# Refining a minibinder against a RidA family protein

The binder covered two neighboring surfaces of its target, a bacterial RidA family protein. One was an exposed strand, flanked by loops rich in polar and charged residues. The other was a largely hydrophobic helical stretch near the amino terminus. All structures and binding effects described here came from model predictions, and none was measured in an experiment.

Target sequence: MIAGLLCIHRYLLQFGGRIPLLLCVIISCYNKTTEGNEEGKRVSQPEKKVTFTHPETMPKGFGYSHVVEATGGRTIYISGQVSLNQEGQVVGEGDLAAQTKQVFENIKAALEAVDSRFEDVVKLTIFMTDITQIPIVREVRDTYVNTLTPPASSAVEVSRLIKEEFLIEIEAIAVANAR

Starting binder, 94 residues: GVRVRVRRISDTELIITIVFPRRNENGELERRRITFHFRRPGPGAPYVEADITVIIQRPRTVTTENYRLPVPLTPDDNTISEESFEELLELALQ

Co-folded model of the target and the binder:
Amino acid sequence: MIAGLLCIHRYLLQFGGRIPLLLCVIISCYNKTTEGNEEGKRVSQPEKKVTFTHPETMPKGFGYSHVVEATGGRTIYISGQVSLNQEGQVVGEGDLAAQTKQVFENIKAALEAVDSRFEDVVKLTIFMTDITQIPIVREVRDTYVNTLTPPASSAVEVSRLIKEEFLIEIEAIAVANAR
Amino acid sequence: GVRVRVRRISDTELIITIVFPRRNENGELERRRITFHFRRPGPGAPYVEADITVIIQRPRTVTTENYRLPVPLTPDDNTISEESFEELLELALQ
């Protein structure tokens, strides 16, 4: 409480000097919920609800969630992305890390085009030509996804992708807020 | 404890973030982060809309809920009335 109150005071000075009143409201609402009191059912439902689950009956995941459940929102399917830039040129030939970065940048651009962001991604499917190099892909991925709530994920090796220059292809599913 | 952060993004947008621990109905400890993103049509006008994000972290799950709600109108609000904020906060605490 003391450290929390100090943070409140510092920022509430920007709120027009009504620190004591706003703080009282926050503390009162907090006390109601910590005591478990319910004054009645609310009728409002979230526009979107996403739950990331690691069931006790399953092994710990490594950089992915076992289950992601989404209700509401806009469901967005992003076609598999390969290492092509906006001009259609292969980026990072022979360089998995560079290709992976370009693929994630393409996914980011797709998300932005429909008013979404990487935090909205609920599923990744990763196709590689050499699965032994997956640690490189994980390192790049973790600069894009929320590692506290990572998407569900599959990663597999395939004989080849649509062009021999491509080392990786990633498709994504996201669930974004309603417009 | 309760942690609160207030950020004024622009003359028309305000973000309030509240983070606190809570025990749910099953006695399980959870951590909640509630982010209110308030918007108004111009400086000096009351805030009229809130985007609310609730993140509920439990030992084995993380749930994110997103709401877009009108801010309840009051006749004497300079920015956000206490009653309006309390109403929105109670929703986010369910």

The binder's fifth strand lay along the target strand, with Arg60, Val62, Thr64 and Asn66 making backbone hydrogen bonds to the target between Glu47 and His54. The binder's first two strands and its helix covered target Phe15, Leu21, Val25, Ile26 and Cys29. Each step mutated the best design so far, and its mutations were carried forward only if the prediction improved.

## The binder's helix and sheet

Step 1 made E86I and L91E in the binder's helix. Glu86 had no stable contact, while Leu91 rested on target Ser44. Predicted affinity was about unchanged. Neither new side chain engaged the target, and the binder shifted, trading some contacts for others. The Leu91 contact seemed dispensable.

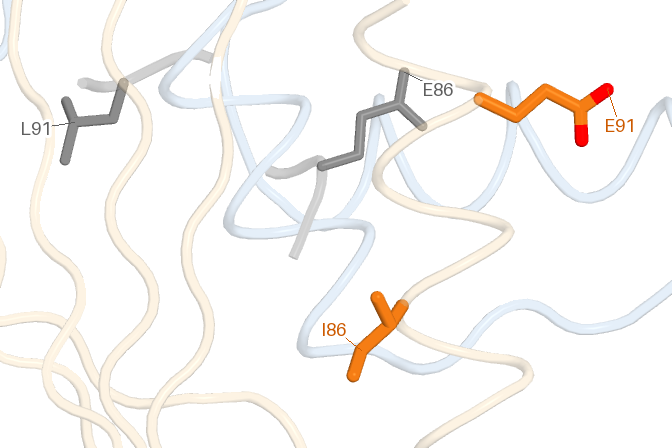
L91E and E86I, with the old binder overlaid on the new pose; old side chains are gray, new ones orange, and target residues, when near enough to be drawn, blue. Dashes in these pictures mark polar contacts in a single prediction; the text follows the consensus of the predictions, so the two can differ.

Step 2 made Y67F in the fifth strand, where Tyr67 lay against target Gln45 and Pro46. The mutation was predicted to be tolerated, without gain. Phenylalanine kept both contacts, suggesting that the ring did the packing and the hydroxyl added little.

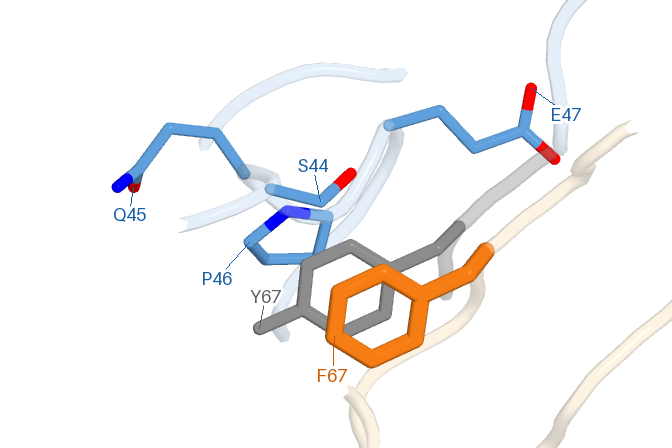
Y67F beside target Ser44, Gln45, Pro46 and Glu47.

Step 3 combined R8F and F20N in the first two strands. Arg8 had grazed target Phe15, and Phe20 had grazed target Thr33. The pair was computed to be neutral. Phe8 only brushed target Phe15 and Ile19, and Asn20 found no partner. As the binder shifted, its sheet gained packing and its helix lost some, perhaps in even exchange.

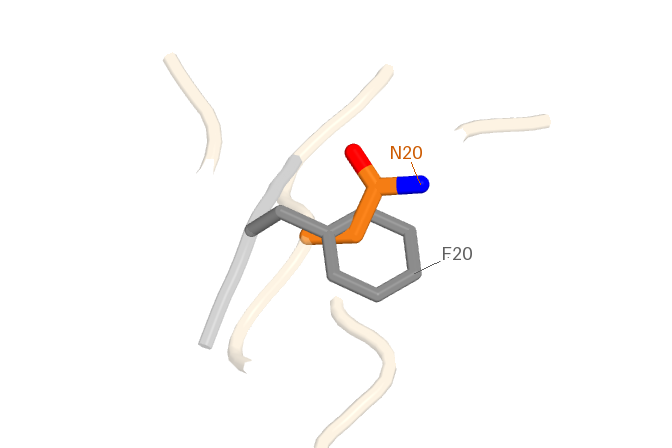
F20N, with the old binder overlaid on the new pose.

Step 4 changed the fifth strand with T64R, E65K and R68Q. Thr64 had paired with the backbone of target Val50, Glu65 had formed a salt bridge with target Lys49, and Arg68 had lightly touched target Glu47, Ala178 and Arg179. Predicted affinity fell. Arg64 added hydrogen bonds to target Glu119 and Thr149, and the Gln68 backbone bonded to target Glu47, but the salt bridge was gone. Placing Lys65 against another lysine was a plausible cost, although no mutation was tested alone.

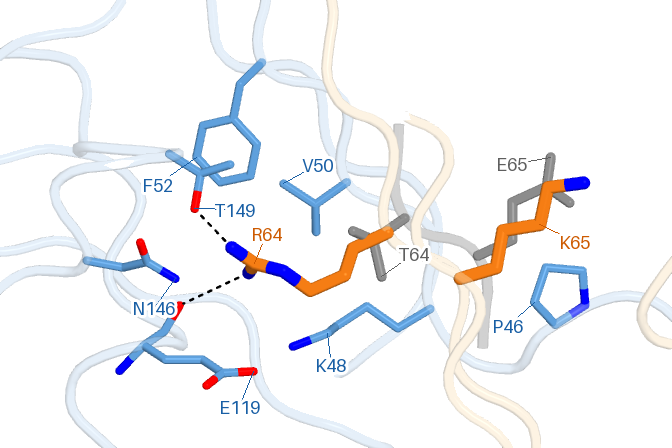
T64R and E65K among target Pro46, Lys48, Val50, Glu119 and Thr149.

## Around the rim of the interface

Step 5 made R22K and E25Q. Arg22, in the second strand, had no lasting contact, and the loop residue Glu25 sat near the like charge of target Glu38. The variant was level with the starting design by the score. Lys22 brushed target Asn31, Gln25 held no contact, and the binder shifted. Any relief of repulsion may have been offset by contacts lost at the end of the binder's helix.

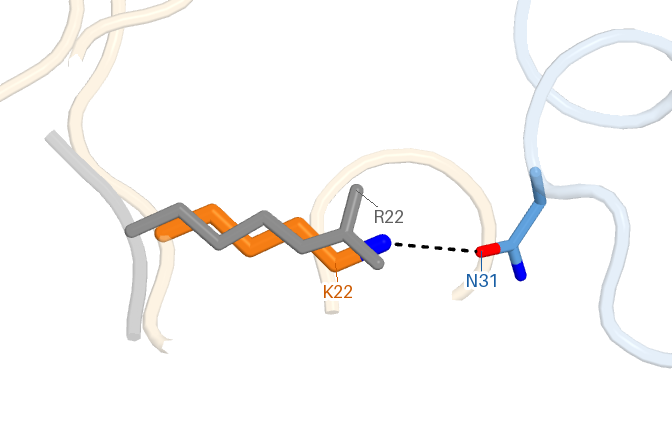
R22K near target Asn31, with the old binder overlaid on the new pose.

Step 6 placed T79Y in a loop where threonine had not engaged the target. Predicted affinity hardly moved. The binder adopted a different pose, yet Tyr79 only skimmed target Leu21 and Cys24, probably burying too little of its ring to help.

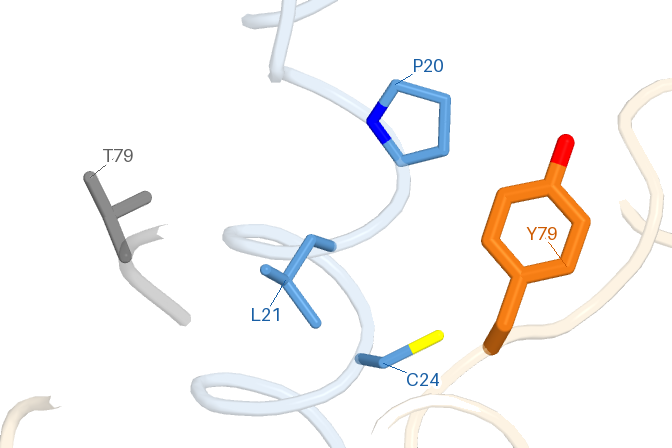
T79Y near target Pro20, Leu21 and Cys24, with the old binder overlaid on the new pose.

Step 7 made R5H in the first strand, where Arg5 just reached target Tyr11. The change was computed to be neutral. His5 had no stable partner, and new contacts elsewhere, including a salt bridge from binder Glu90 to target Lys41, brought no net benefit.

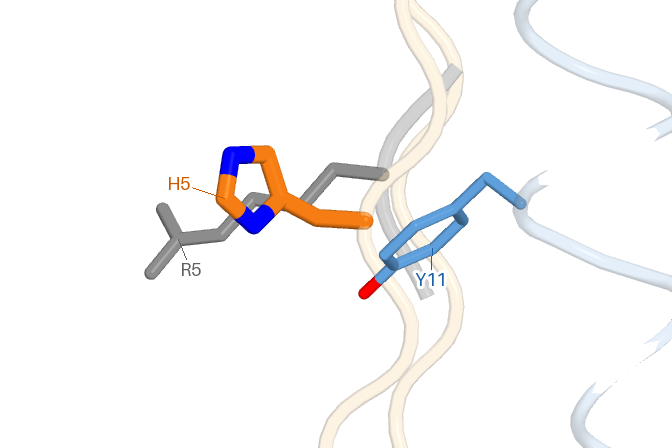
R5H near target Tyr11.

## The paired strands and their surroundings

Step 8 combined I16L, N66D and L93K. Ile16 had grazed target Phe15, Asn66 had paired with target Glu47 and Lys48 while touching Asn177, and Leu93 had covered target Cys29. The set was predicted to be tolerated, leaving the starting design in place. In a shifted pose, Leu16 reached target Ile26 and Asp66 formed a salt bridge with target Lys48, while Lys93 lost contact. Gains and losses may have cancelled.

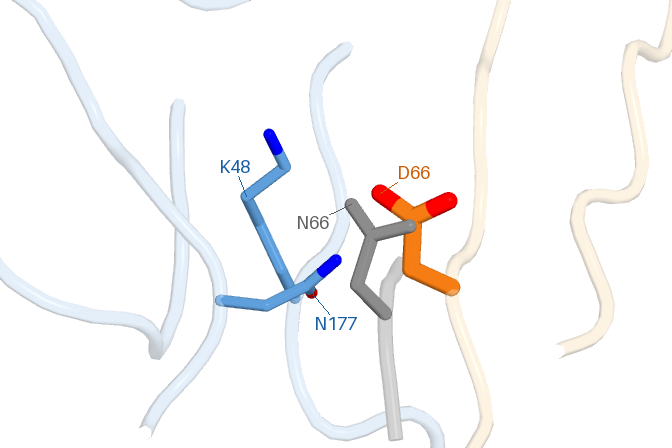
N66D beside target Lys48 and Asn177.

Step 9 made T64I alone, at the residue paired with the backbone of target Val50. Predicted affinity rose, and this became the best design so far. Ile64 kept the pairing and gained no stable contact, so its contacts did not explain the result. Isoleucine favors strand geometry and may have suited the nonpolar surroundings of target Val50 and Phe52.

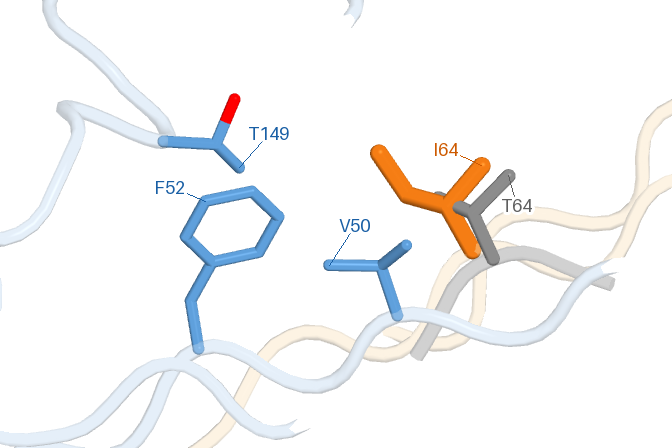
T64I near target Val50, Phe52 and Thr149.

Step 10 paired N66Y with E86Q. Asn66 had bonded to the target strand and touched target Asn177, while Glu86 by now rested on target Val25. The variant was superior by the score, and both mutations were kept. Tyr66 preserved the old contacts and also lay against target Lys48, whereas Gln86 only brushed target Ser28. An aromatic ring along a lysine's hydrocarbon stem could have helped, but so could removing the helix charge.

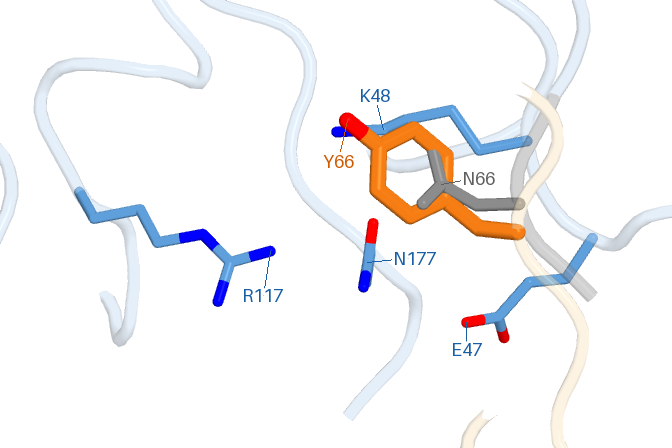
N66Y among target Glu47, Lys48, Arg117 and Asn177.

Step 11 made T74S at a loop position with no stable target contact. Predicted affinity stayed about the same. Ser74 also remained clear of the target, so the missing methyl group probably mattered little.

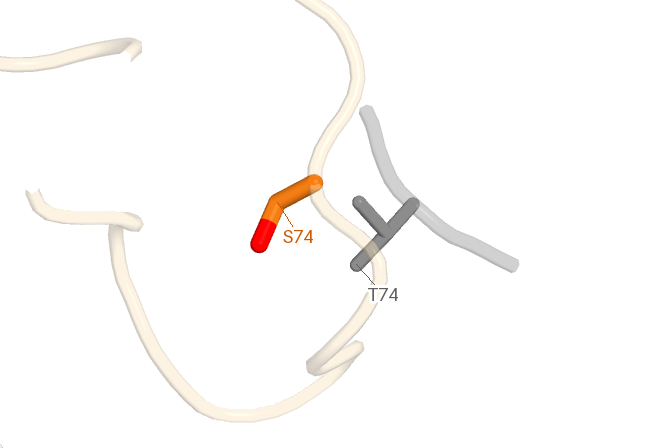
T74S, with no target residue near enough to be drawn.

Step 12 introduced I16V and R60K. Ile16 now packed against target Phe15, while Arg60 bonded to the backbone of target His54 and lay against both His54 and Glu56. The pair was computed to be unfavorable. Val16 lost its contact, and Lys60 kept the backbone bond but no longer packed against the histidine. Both substitutions shortened a side chain, and either loss of reach could have been responsible.

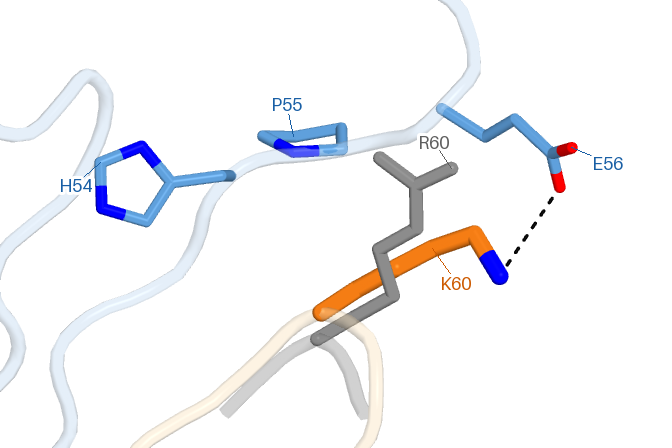
R60K beside target His54, Pro55 and Glu56.

Step 13 made V4L and V62H. Val4 had touched target Ile8, while Val62 had paired with target Phe52 and rested on target Thr149. The combination was predicted to be severely damaging. No reliable pose emerged, so new contacts could not be assigned. A bulkier, more polar histidine might have disrupted the strand pairing, though Leu4 could also have contributed.

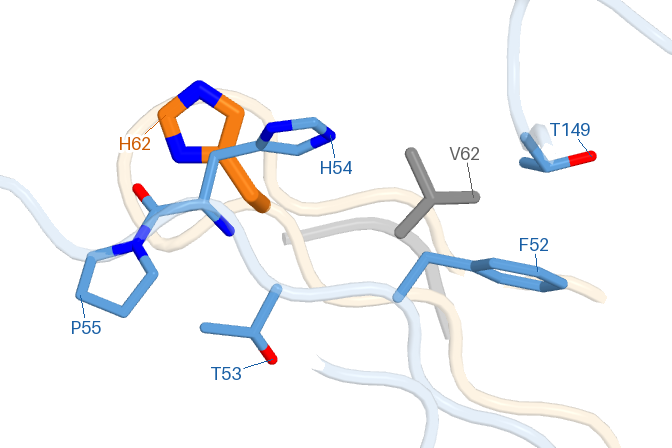
V62H overlaid on the earlier design's pose, near target Phe52, His54 and Thr149.

## The binder's loops and the end of its fifth strand

Step 14 changed three loop residues with V2T, T74S and S81T. Only Val2 had engaged the target, at Ile8 and Tyr30. The variant was equivalent by the score. The more polar Thr2 loosened both contacts and the other two residues made none, suggesting that this terminal packing contributed little.

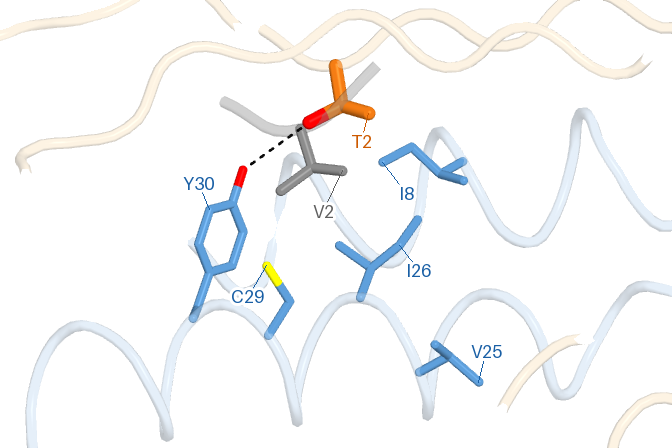
V2T near target Ile8, Ile26 and Tyr30.

Step 15 made R68L, where Arg68 had lightly touched target Glu47 and Arg179. The variant was inferior by the score. Leu68 only grazed the glutamate, and the binder shifted, gaining contacts through its sheet while losing those with target Ile8, Leu21 and Ser44. A hydrophobic side chain probably suited this charged neighborhood poorly.

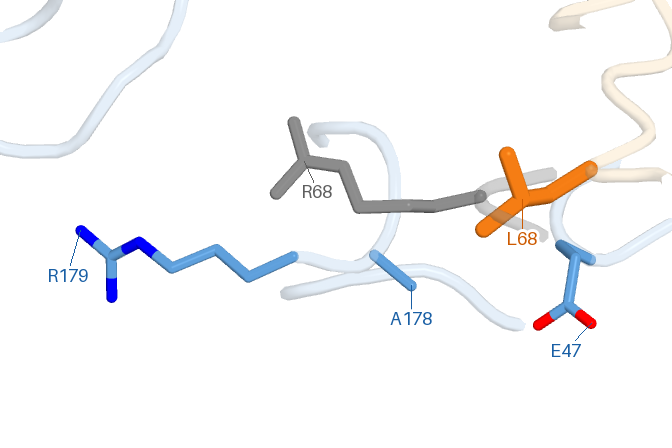
R68L beside target Glu47, Ala178 and Arg179.

Step 16 combined L69R, P75E and E90Q. Leu69 had skimmed target Ser44, Pro75 had no partner, and Glu90 had lain against target Lys32. The set was predicted to be advantageous, and all three were carried forward. Arg69 hydrogen-bonded to target Ser44 and the Gln45 backbone, and formed a salt bridge with target Glu47. Glu75 stayed free, Gln90 met target Cys29, and binder Tyr66 lost its packing against target Lys48. The arginine's polar network was the likeliest explanation, but it was not isolated.

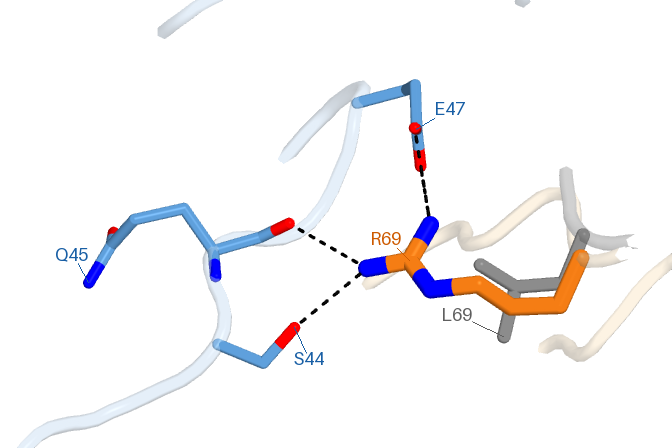
L69R beside target Ser44, Gln45 and Glu47.

## The target's helical face and strand edge

Step 17 made R5K, L14A and Q86H. Arg5 and Leu14 had no stable contacts at this stage, while Gln86 lay against target Val25 and Cys29. Predicted affinity held steady. His86 kept only the cysteine contact, Lys5 made none, and Ala14 touched target Phe15 as binder Ile16 let go of it. This face appeared to accept several packing arrangements.

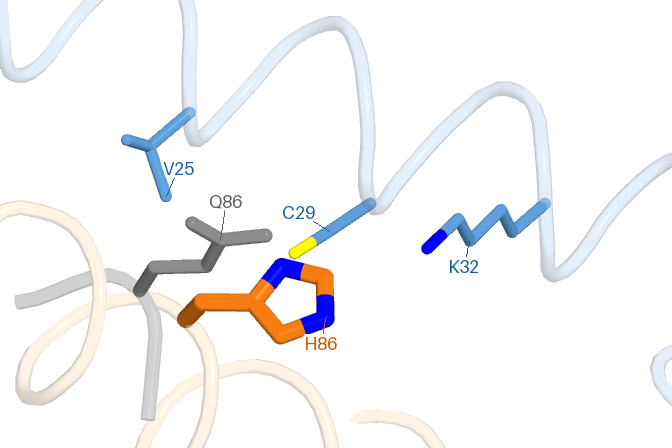
Q86H near target Val25, Cys29 and Lys32.

Step 18 combined R8F, Y66Q and R68T. Arg8 had brushed target Gln14, Tyr66 had packed against target Glu47 and Asn177, and Arg68 had hydrogen-bonded to target Glu47 and Arg179. The mutations were predicted to be tolerated but offered no gain. Phe8 settled on target Gln14, Gln66 kept the strand pairing and the contact with target Asn177, and Thr68 kept its backbone bond to target Glu47. Neither Tyr66 nor Arg68 seemed essential here, although Phe8 might have compensated.

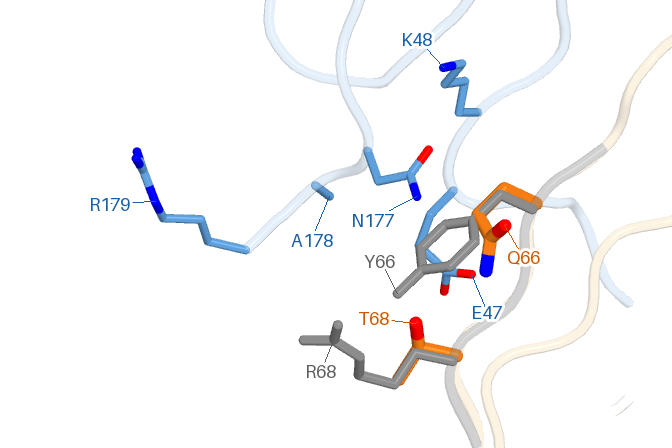
Y66Q and R68T among target Glu47, Lys48, Asn177 and Arg179.

## What the target wanted from a binder

The best design overall came from step 16 and carried T64I, N66Y, L69R, P75E, E86Q and E90Q. It was far superior to the start by the score, and its interface was predicted with confidence.

Final binder: GVRVRVRRISDTELIITIVFPRRNENGELERRRITFHFRRPGPGAPYVEADITVIIQRPRTVTIEYYRRPVPLTEDDNTISEESFQELLQLALQ

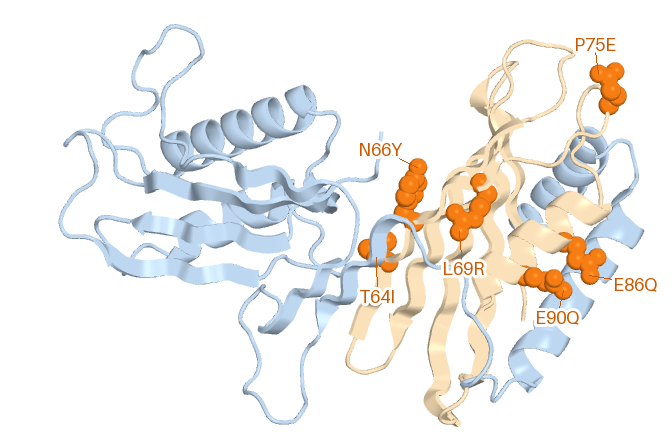
The final complex, with the target pale blue, the binder pale orange and side chains that differ from the start as orange spheres.

The predictions favored an intact strand pairing through binder positions 60, 62, 64 and 66. The preferred design had arginine at 60, beside target Glu56, and the branched hydrophobic residues valine and isoleucine at 62 and 64. Of the improvements, only Ile64 was shown to help on its own. Position 66 accepted tyrosine or smaller polar residues. Toward the strand's end, the predictions favored polar chemistry: glutamate at 65 near target Lys49, arginine or possibly threonine at 68, and arginine at 69 reaching target Ser44, Gln45 and Glu47.

On the helical face, the favored design covered target Phe15, Leu22, Ile26, Cys29 and Tyr30 with hydrophobic side chains at binder positions 4, 16, 18, 20, 80, 85, 89 and 93, though several contacts there appeared interchangeable.

The predictions argued directly against leucine at 68. Less certainly, because the mutations came in groups, they argued against a positive charge at 65, shorter side chains at 16 and 60, and especially histidine at 62 together with leucine at 4.